Side-chain substitutions in an antibody Fv against SpoVG

The target was septation protein SpoVG from unclassified Bacillota, possibly a single domain of it: MELKLKSFTKVEKREDSKLRGYASVTIDDCFAVESIRLLEGVKGLYLGFPSREYVNKEGETVHKDTCHPVNPETRKQFEDLIFAEYNKSE

The starting Fv, numbered sequentially along each chain, served as the first reference: VH: EVQLVQSGAEVKKPGASVKVSCEASGYDFASWYMNWVRQATGQGPEWMGWMIAKYDDTGYAQKFQGRVTLTGDTSISTAYMELSSLRSEDTAVYYCARTYGNGTTTYAFYLYLWGRGTLVTVSS VL: DIVMTQSPSILSASVGDRVTITCRASQTISDNLAWYQQKPAEAPKLLIYKASNLLSGVPSRFSGSGSGTEFTLTISSLQPDDFGIYYCQQSFTEISNFGQGTKVEIK

Every structure and binding outcome here was computed, and none was measured.

1. The first variant combined heavy-chain G101V and T106N in CDR-H3. G101 had hydrogen-bonded through its backbone to target E60, while T106 grazed target D16 and K18. The binder bearing both was predicted to underperform the reference by a wide margin. It had no reliable modelled position on the target. Valine may have crowded a spot suited to glycine, though T106N could also have contributed.

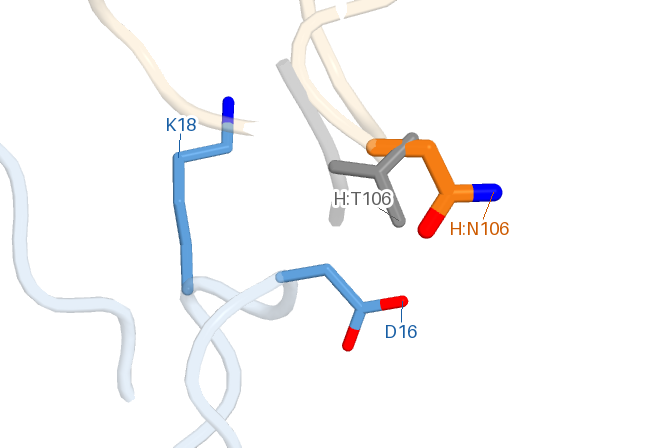
Heavy-chain T106N near target D16 and K18, overlaid on the reference pose, with the old side chain gray, the new one orange and target residues blue. Each close-up shows one of several predicted models, with close polar atoms joined by dashes; the description keeps to bonds found in a majority of the models.

2. Heavy-chain D56E came with light-chain T93I. D56 had no lasting target contact, and T93 only brushed target E15. Predicted binding stayed about where it was, and neither substitution was kept. E56 still made no consistent contact, and I93 lightly touched target E15 and V42, probably too little to matter.

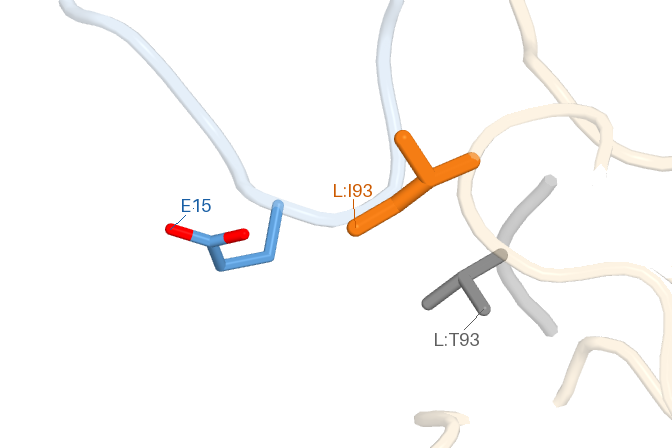
Light-chain T93I beside target E15.

3. Heavy-chain Y100F and Y107D replaced two CDR-H3 tyrosines. Y100 had lain against target E58, G59 and E60, hydrogen-bonding to the backbone of the first two. Y107 had rested on target K18 and hydrogen-bonded to the backbone of target E40. The computed call was much worse, with no dependable binding geometry. Phenylalanine lacks tyrosine's hydroxyl, and aspartate swaps a broad ring for a short acid, so either loss could have been responsible.

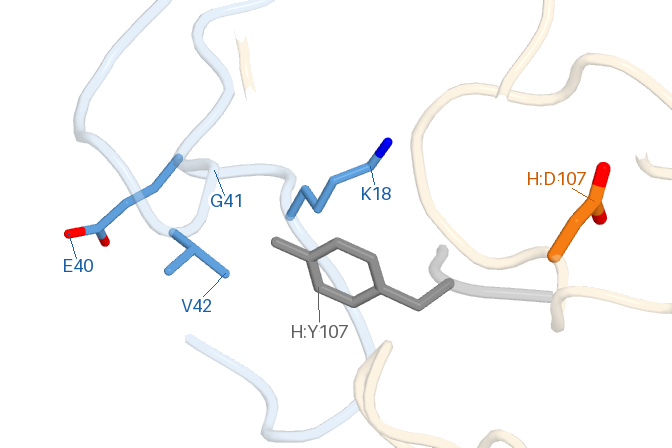
Heavy-chain Y107D overlaid on the reference pose, with target K18, E40, G41 and V42.

4. Heavy-chain T105F was paired with Y112R. T105 had shared a backbone hydrogen bond with target K18, and Y112 had leaned on target E58 and E60. Following these substitutions, the Fv was expected to bind more weakly. Its placement was uncertain. Arginine might seem a natural partner for two glutamates, but the ring's packing may have mattered more, or the bulky F105 may have disturbed the loop.

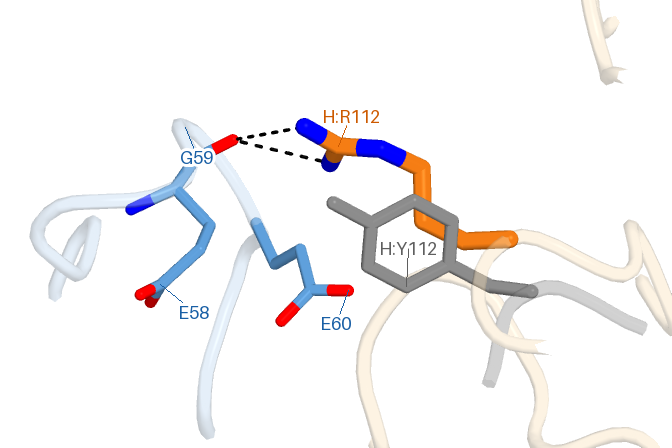
Heavy-chain Y112R with target E58, G59 and E60.

5. Heavy-chain T58Q and N102Q each introduced glutamine. T58, in CDR-H2, had skimmed target V42 and K43. N102 had paired backbones with target T61, and both packed against target H63 and hydrogen-bonded to its backbone. This variant fell far short of the reference in the prediction and found no convincing pose. Glutamine's extra methylene could have misplaced the amide at 102, although that substitution was not tested alone.

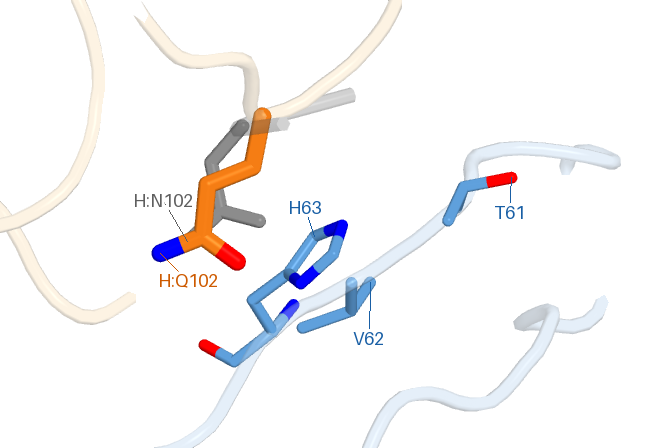
Heavy-chain N102Q overlaid on the reference pose, with target T61, V62 and H63.

6. Heavy-chain T58E accompanied Y110F. T58 had only its glancing contact with target V42 and K43, and Y110 had no regular target partner. Modelled binding went up sharply, and this variant became the reference. The new glutamate formed a salt bridge with target K43, as did heavy-chain D56, while heavy-chain T104 settled against target H63. Heavy-chain T105 and Y107 lost their contacts with target K18, and Y107 its bond to target E40. Surrounding the lysine with acids plausibly helped, but F110, still without a steady contact, could have acted within the Fv.

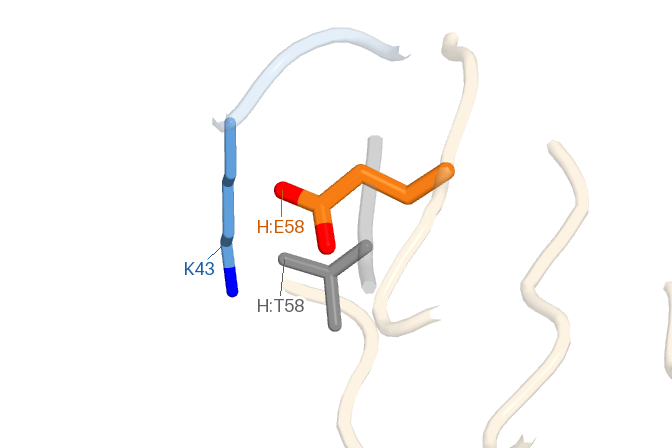
Heavy-chain T58E beside target K43.

7. Heavy-chain E58D and T99S each trimmed a side chain. E58 had held the salt bridge to target K43, and T99 had just reached target E60. The predicted verdict was far worse. Yet D58 kept the bridge, and S99 kept the faint contact. Heavy-chain T104 traded target H63 for a hydrogen bond to target R37, and light-chain F92 picked up target D16. These contacts do not explain the drop.

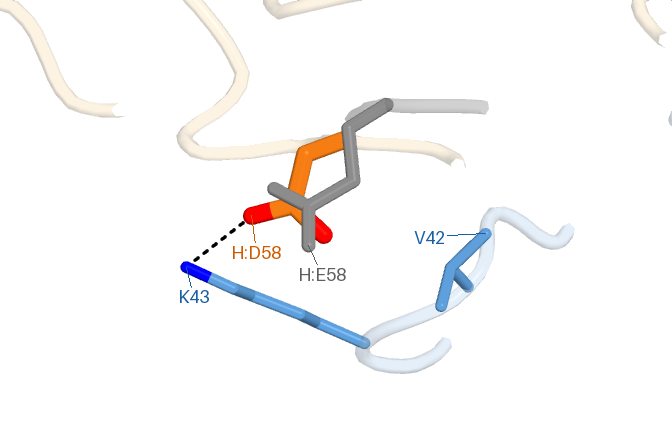
Heavy-chain E58D with target V42 and K43.

8. Heavy-chain R98H and G103Y both lay in CDR-H3. R98 had formed a salt bridge with target E60, and G103 a backbone hydrogen bond with target T61. With these substitutions, the Fv was predicted to bind much more weakly, and it could not be placed reliably. Histidine is shorter than arginine and mostly uncharged, while tyrosine adds bulk where the backbones met, so both were plausible causes.

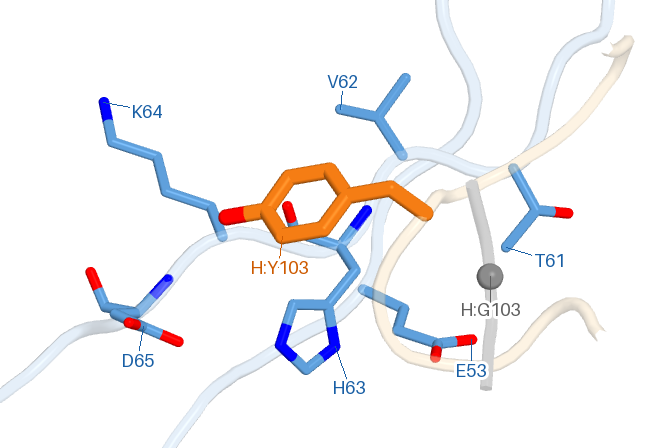
Heavy-chain G103Y overlaid on the reference pose, with target E53 and T61 through D65.

9. Heavy-chain Y55H went with R98E. Y55, in CDR-H2, had packed against target Y46, and R98 had paired with target E60. The binder carrying them greatly underperformed the reference in the model, leaving its pose unresolved. Reversing the charge at 98 would be expected to repel target E60, and histidine offered a smaller ring for packing.

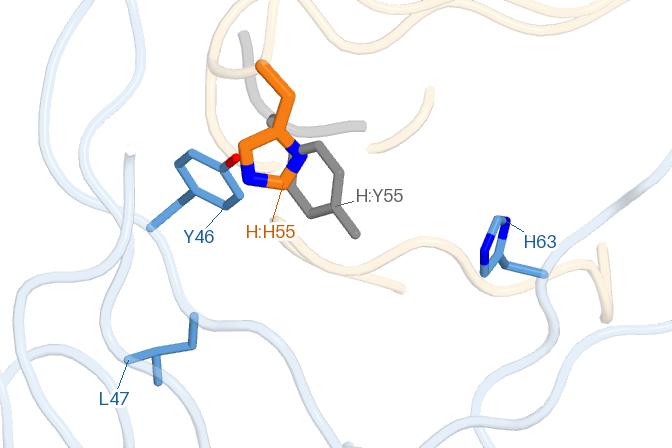
Heavy-chain Y55H with target Y46, L47 and H63.

10. Heavy-chain Y55E and G101Q altered the ring resting on target Y46 and the glycine bonded to target E60. Predicted binding went down steeply, and no trustworthy complex emerged. Glutamate gave up the aromatic contact. Both valine and glutamine at 101 had now appeared in poor variants, suggesting little room for a side chain, though neither came alone.

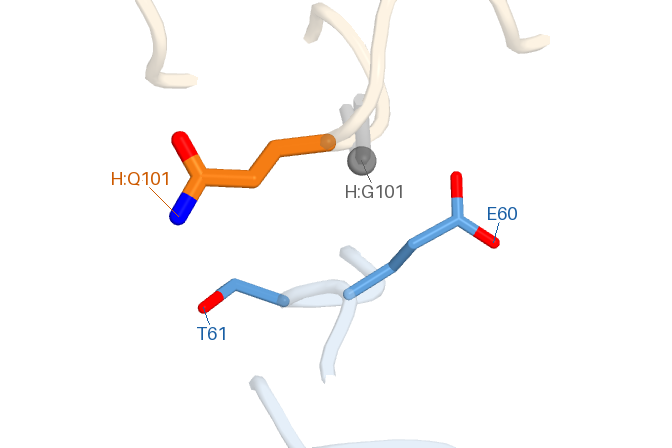
Heavy-chain G101Q overlaid on the reference pose, with target E60 and T61.

11. Heavy-chain Y100N was combined with light-chain Y49L. Y100 had covered target E58 through E60, whereas the framework residue Y49 had no persistent target contact. The computed call was far worse, without a credible pose. Taken with Y100F, this hinted that position 100 needed both ring and hydroxyl, although Y49L might have unsettled the Fv itself.

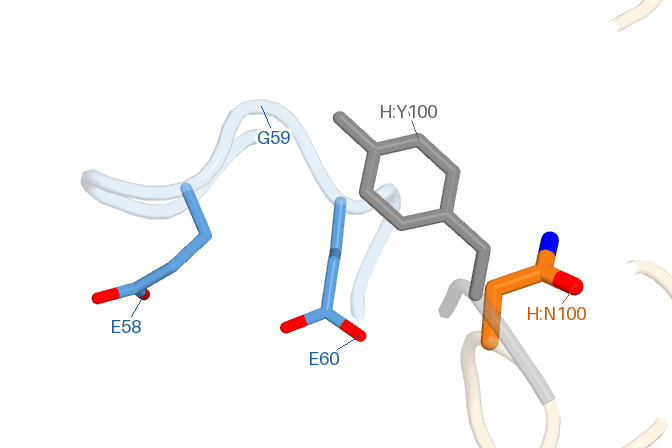
Heavy-chain Y100N overlaid on the reference pose, with target E58, G59 and E60.

12. Heavy-chain N102Y came with Y112K. N102 had engaged target T61 and H63, and Y112 had lain against target E58 and E60. Afterward, the Fv was expected to bind far more weakly, and its position was ill-defined. Both larger residues tried at 102 had accompanied losses, as had both basic residues at 112, perhaps because fit counted for more than charge here.

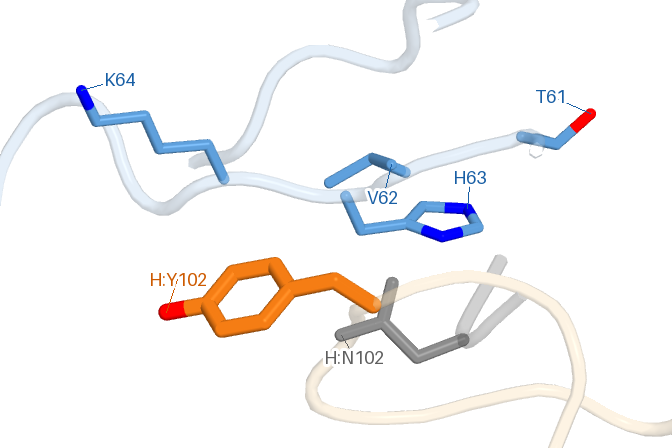
Heavy-chain N102Y with target T61 through K64.

13. Heavy-chain Y55F and R98H revisited the contacts with target Y46 and E60, respectively. The variant bearing them was predicted to trail the reference badly, with no settled pose. Phenylalanine preserved the ring, so losing the arginine's salt bridge seemed the likelier cause, though a role for the Y55 hydroxyl remained possible.

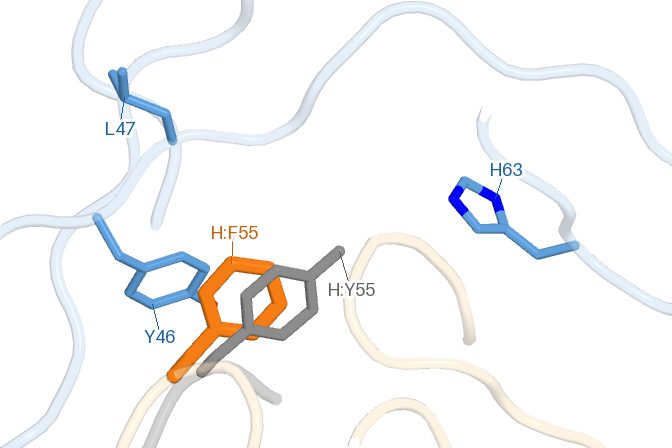
Heavy-chain Y55F overlaid on the reference pose, with target Y46, L47 and H63.

14. Heavy-chain T99V was paired with light-chain L55A. T99 had grazed target E60, and L55, in CDR-L2, had no stable target contact. Predicted binding rose greatly, making this the new reference. Neither new residue gained a contact. Instead, heavy-chain D57 packed against target V42 and hydrogen-bonded to the backbone of target K43, and the heavy-chain T104 backbone bonded to target K18. Heavy-chain N102 and T104 stopped packing against target H63, and light-chain E94 lost a salt bridge to target K18. The effect was probably indirect. Valine keeps the branching that serine lacked and may have supported CDR-H3, but L55A could equally have mattered.

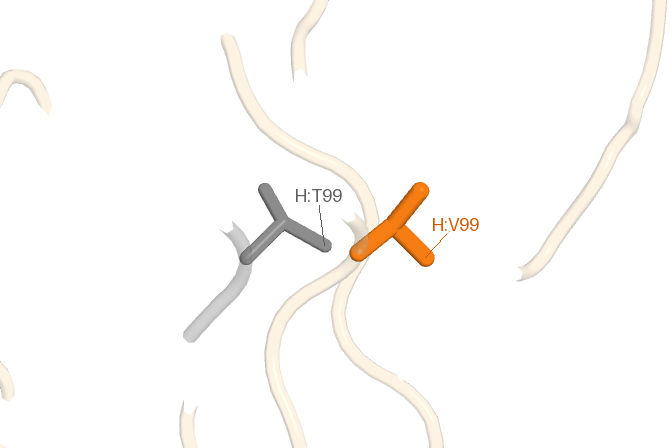
Heavy-chain T99V, with no target residue close enough to be drawn.

15. Heavy-chain T104I was joined by light-chain S30R. The T104 backbone had bonded to target K18, while S30, in CDR-L1, had no consistent partner. The computed call was better, and both were kept. I104 retained the backbone bond and added hydrophobic packing against target L39. R30 formed a salt bridge with target D16, despite sitting near the like charge of target R14. Heavy-chain N102 again packed against target H63, while heavy-chain T105 lost contact with target L19. Either new side chain could account for the gain.

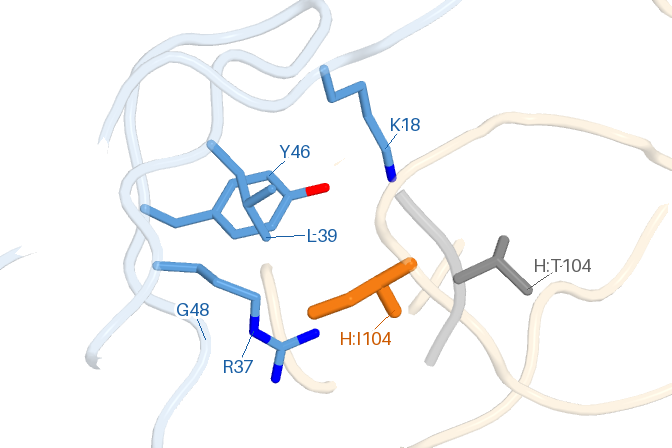
Heavy-chain T104I with target K18, R37, L39, Y46 and G48.

The best design carried heavy-chain T58E, T99V, T104I and Y110F with light-chain S30R and L55A. It had a confidently modelled interface and was predicted to bind far better than the start.

Final sequence: VH: EVQLVQSGAEVKKPGASVKVSCEASGYDFASWYMNWVRQATGQGPEWMGWMIAKYDDEGYAQKFQGRVTLTGDTSISTAYMELSSLRSEDTAVYYCARVYGNGITTYAFFLYLWGRGTLVTVSS VL: DIVMTQSPSILSASVGDRVTITCRASQTIRDNLAWYQQKPAEAPKLLIYKASNLASGVPSRFSGSGSGTEFTLTISSLQPDDFGIYYCQQSFTEISNFGQGTKVEIK

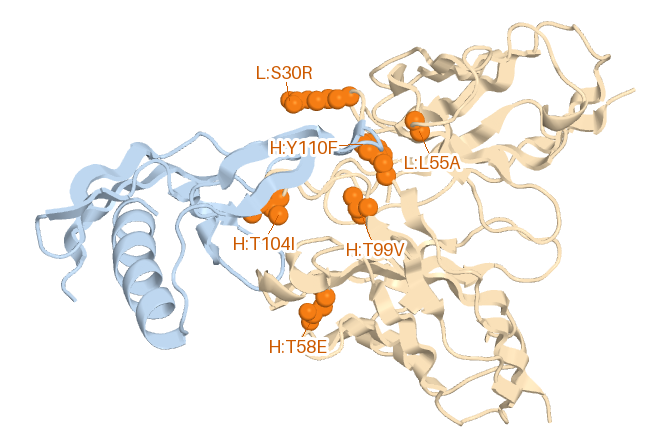
The whole final complex, with the target pale blue, the binder pale orange and side chains that differ from the start as orange spheres.

The predictions favored a CDR-H3 fitted closely to target E58 through H63. In the heavy chain, that meant arginine at 98 for target E60, tyrosines at 100 and 112 for packing and hydrogen bonding, glycines at 101 and 103, and a compact asparagine at 102. Heavy-chain W32 and Y55 supplied further aromatic packing, against target E60 and V62 and target Y46 respectively, and heavy-chain K54 paired with target D65.

They also favored acids around target K43, especially glutamate at heavy-chain 58, along with valine at heavy-chain 99, a hydrophobic residue at heavy-chain 104 facing target L39, and a basic one at light-chain 30 facing target D16. The models argued against removing heavy-chain R98, enlarging heavy-chain 101 through 103, or trading interface tyrosines for charged residues. Because substitutions always came in pairs, each single-position preference remained an inference.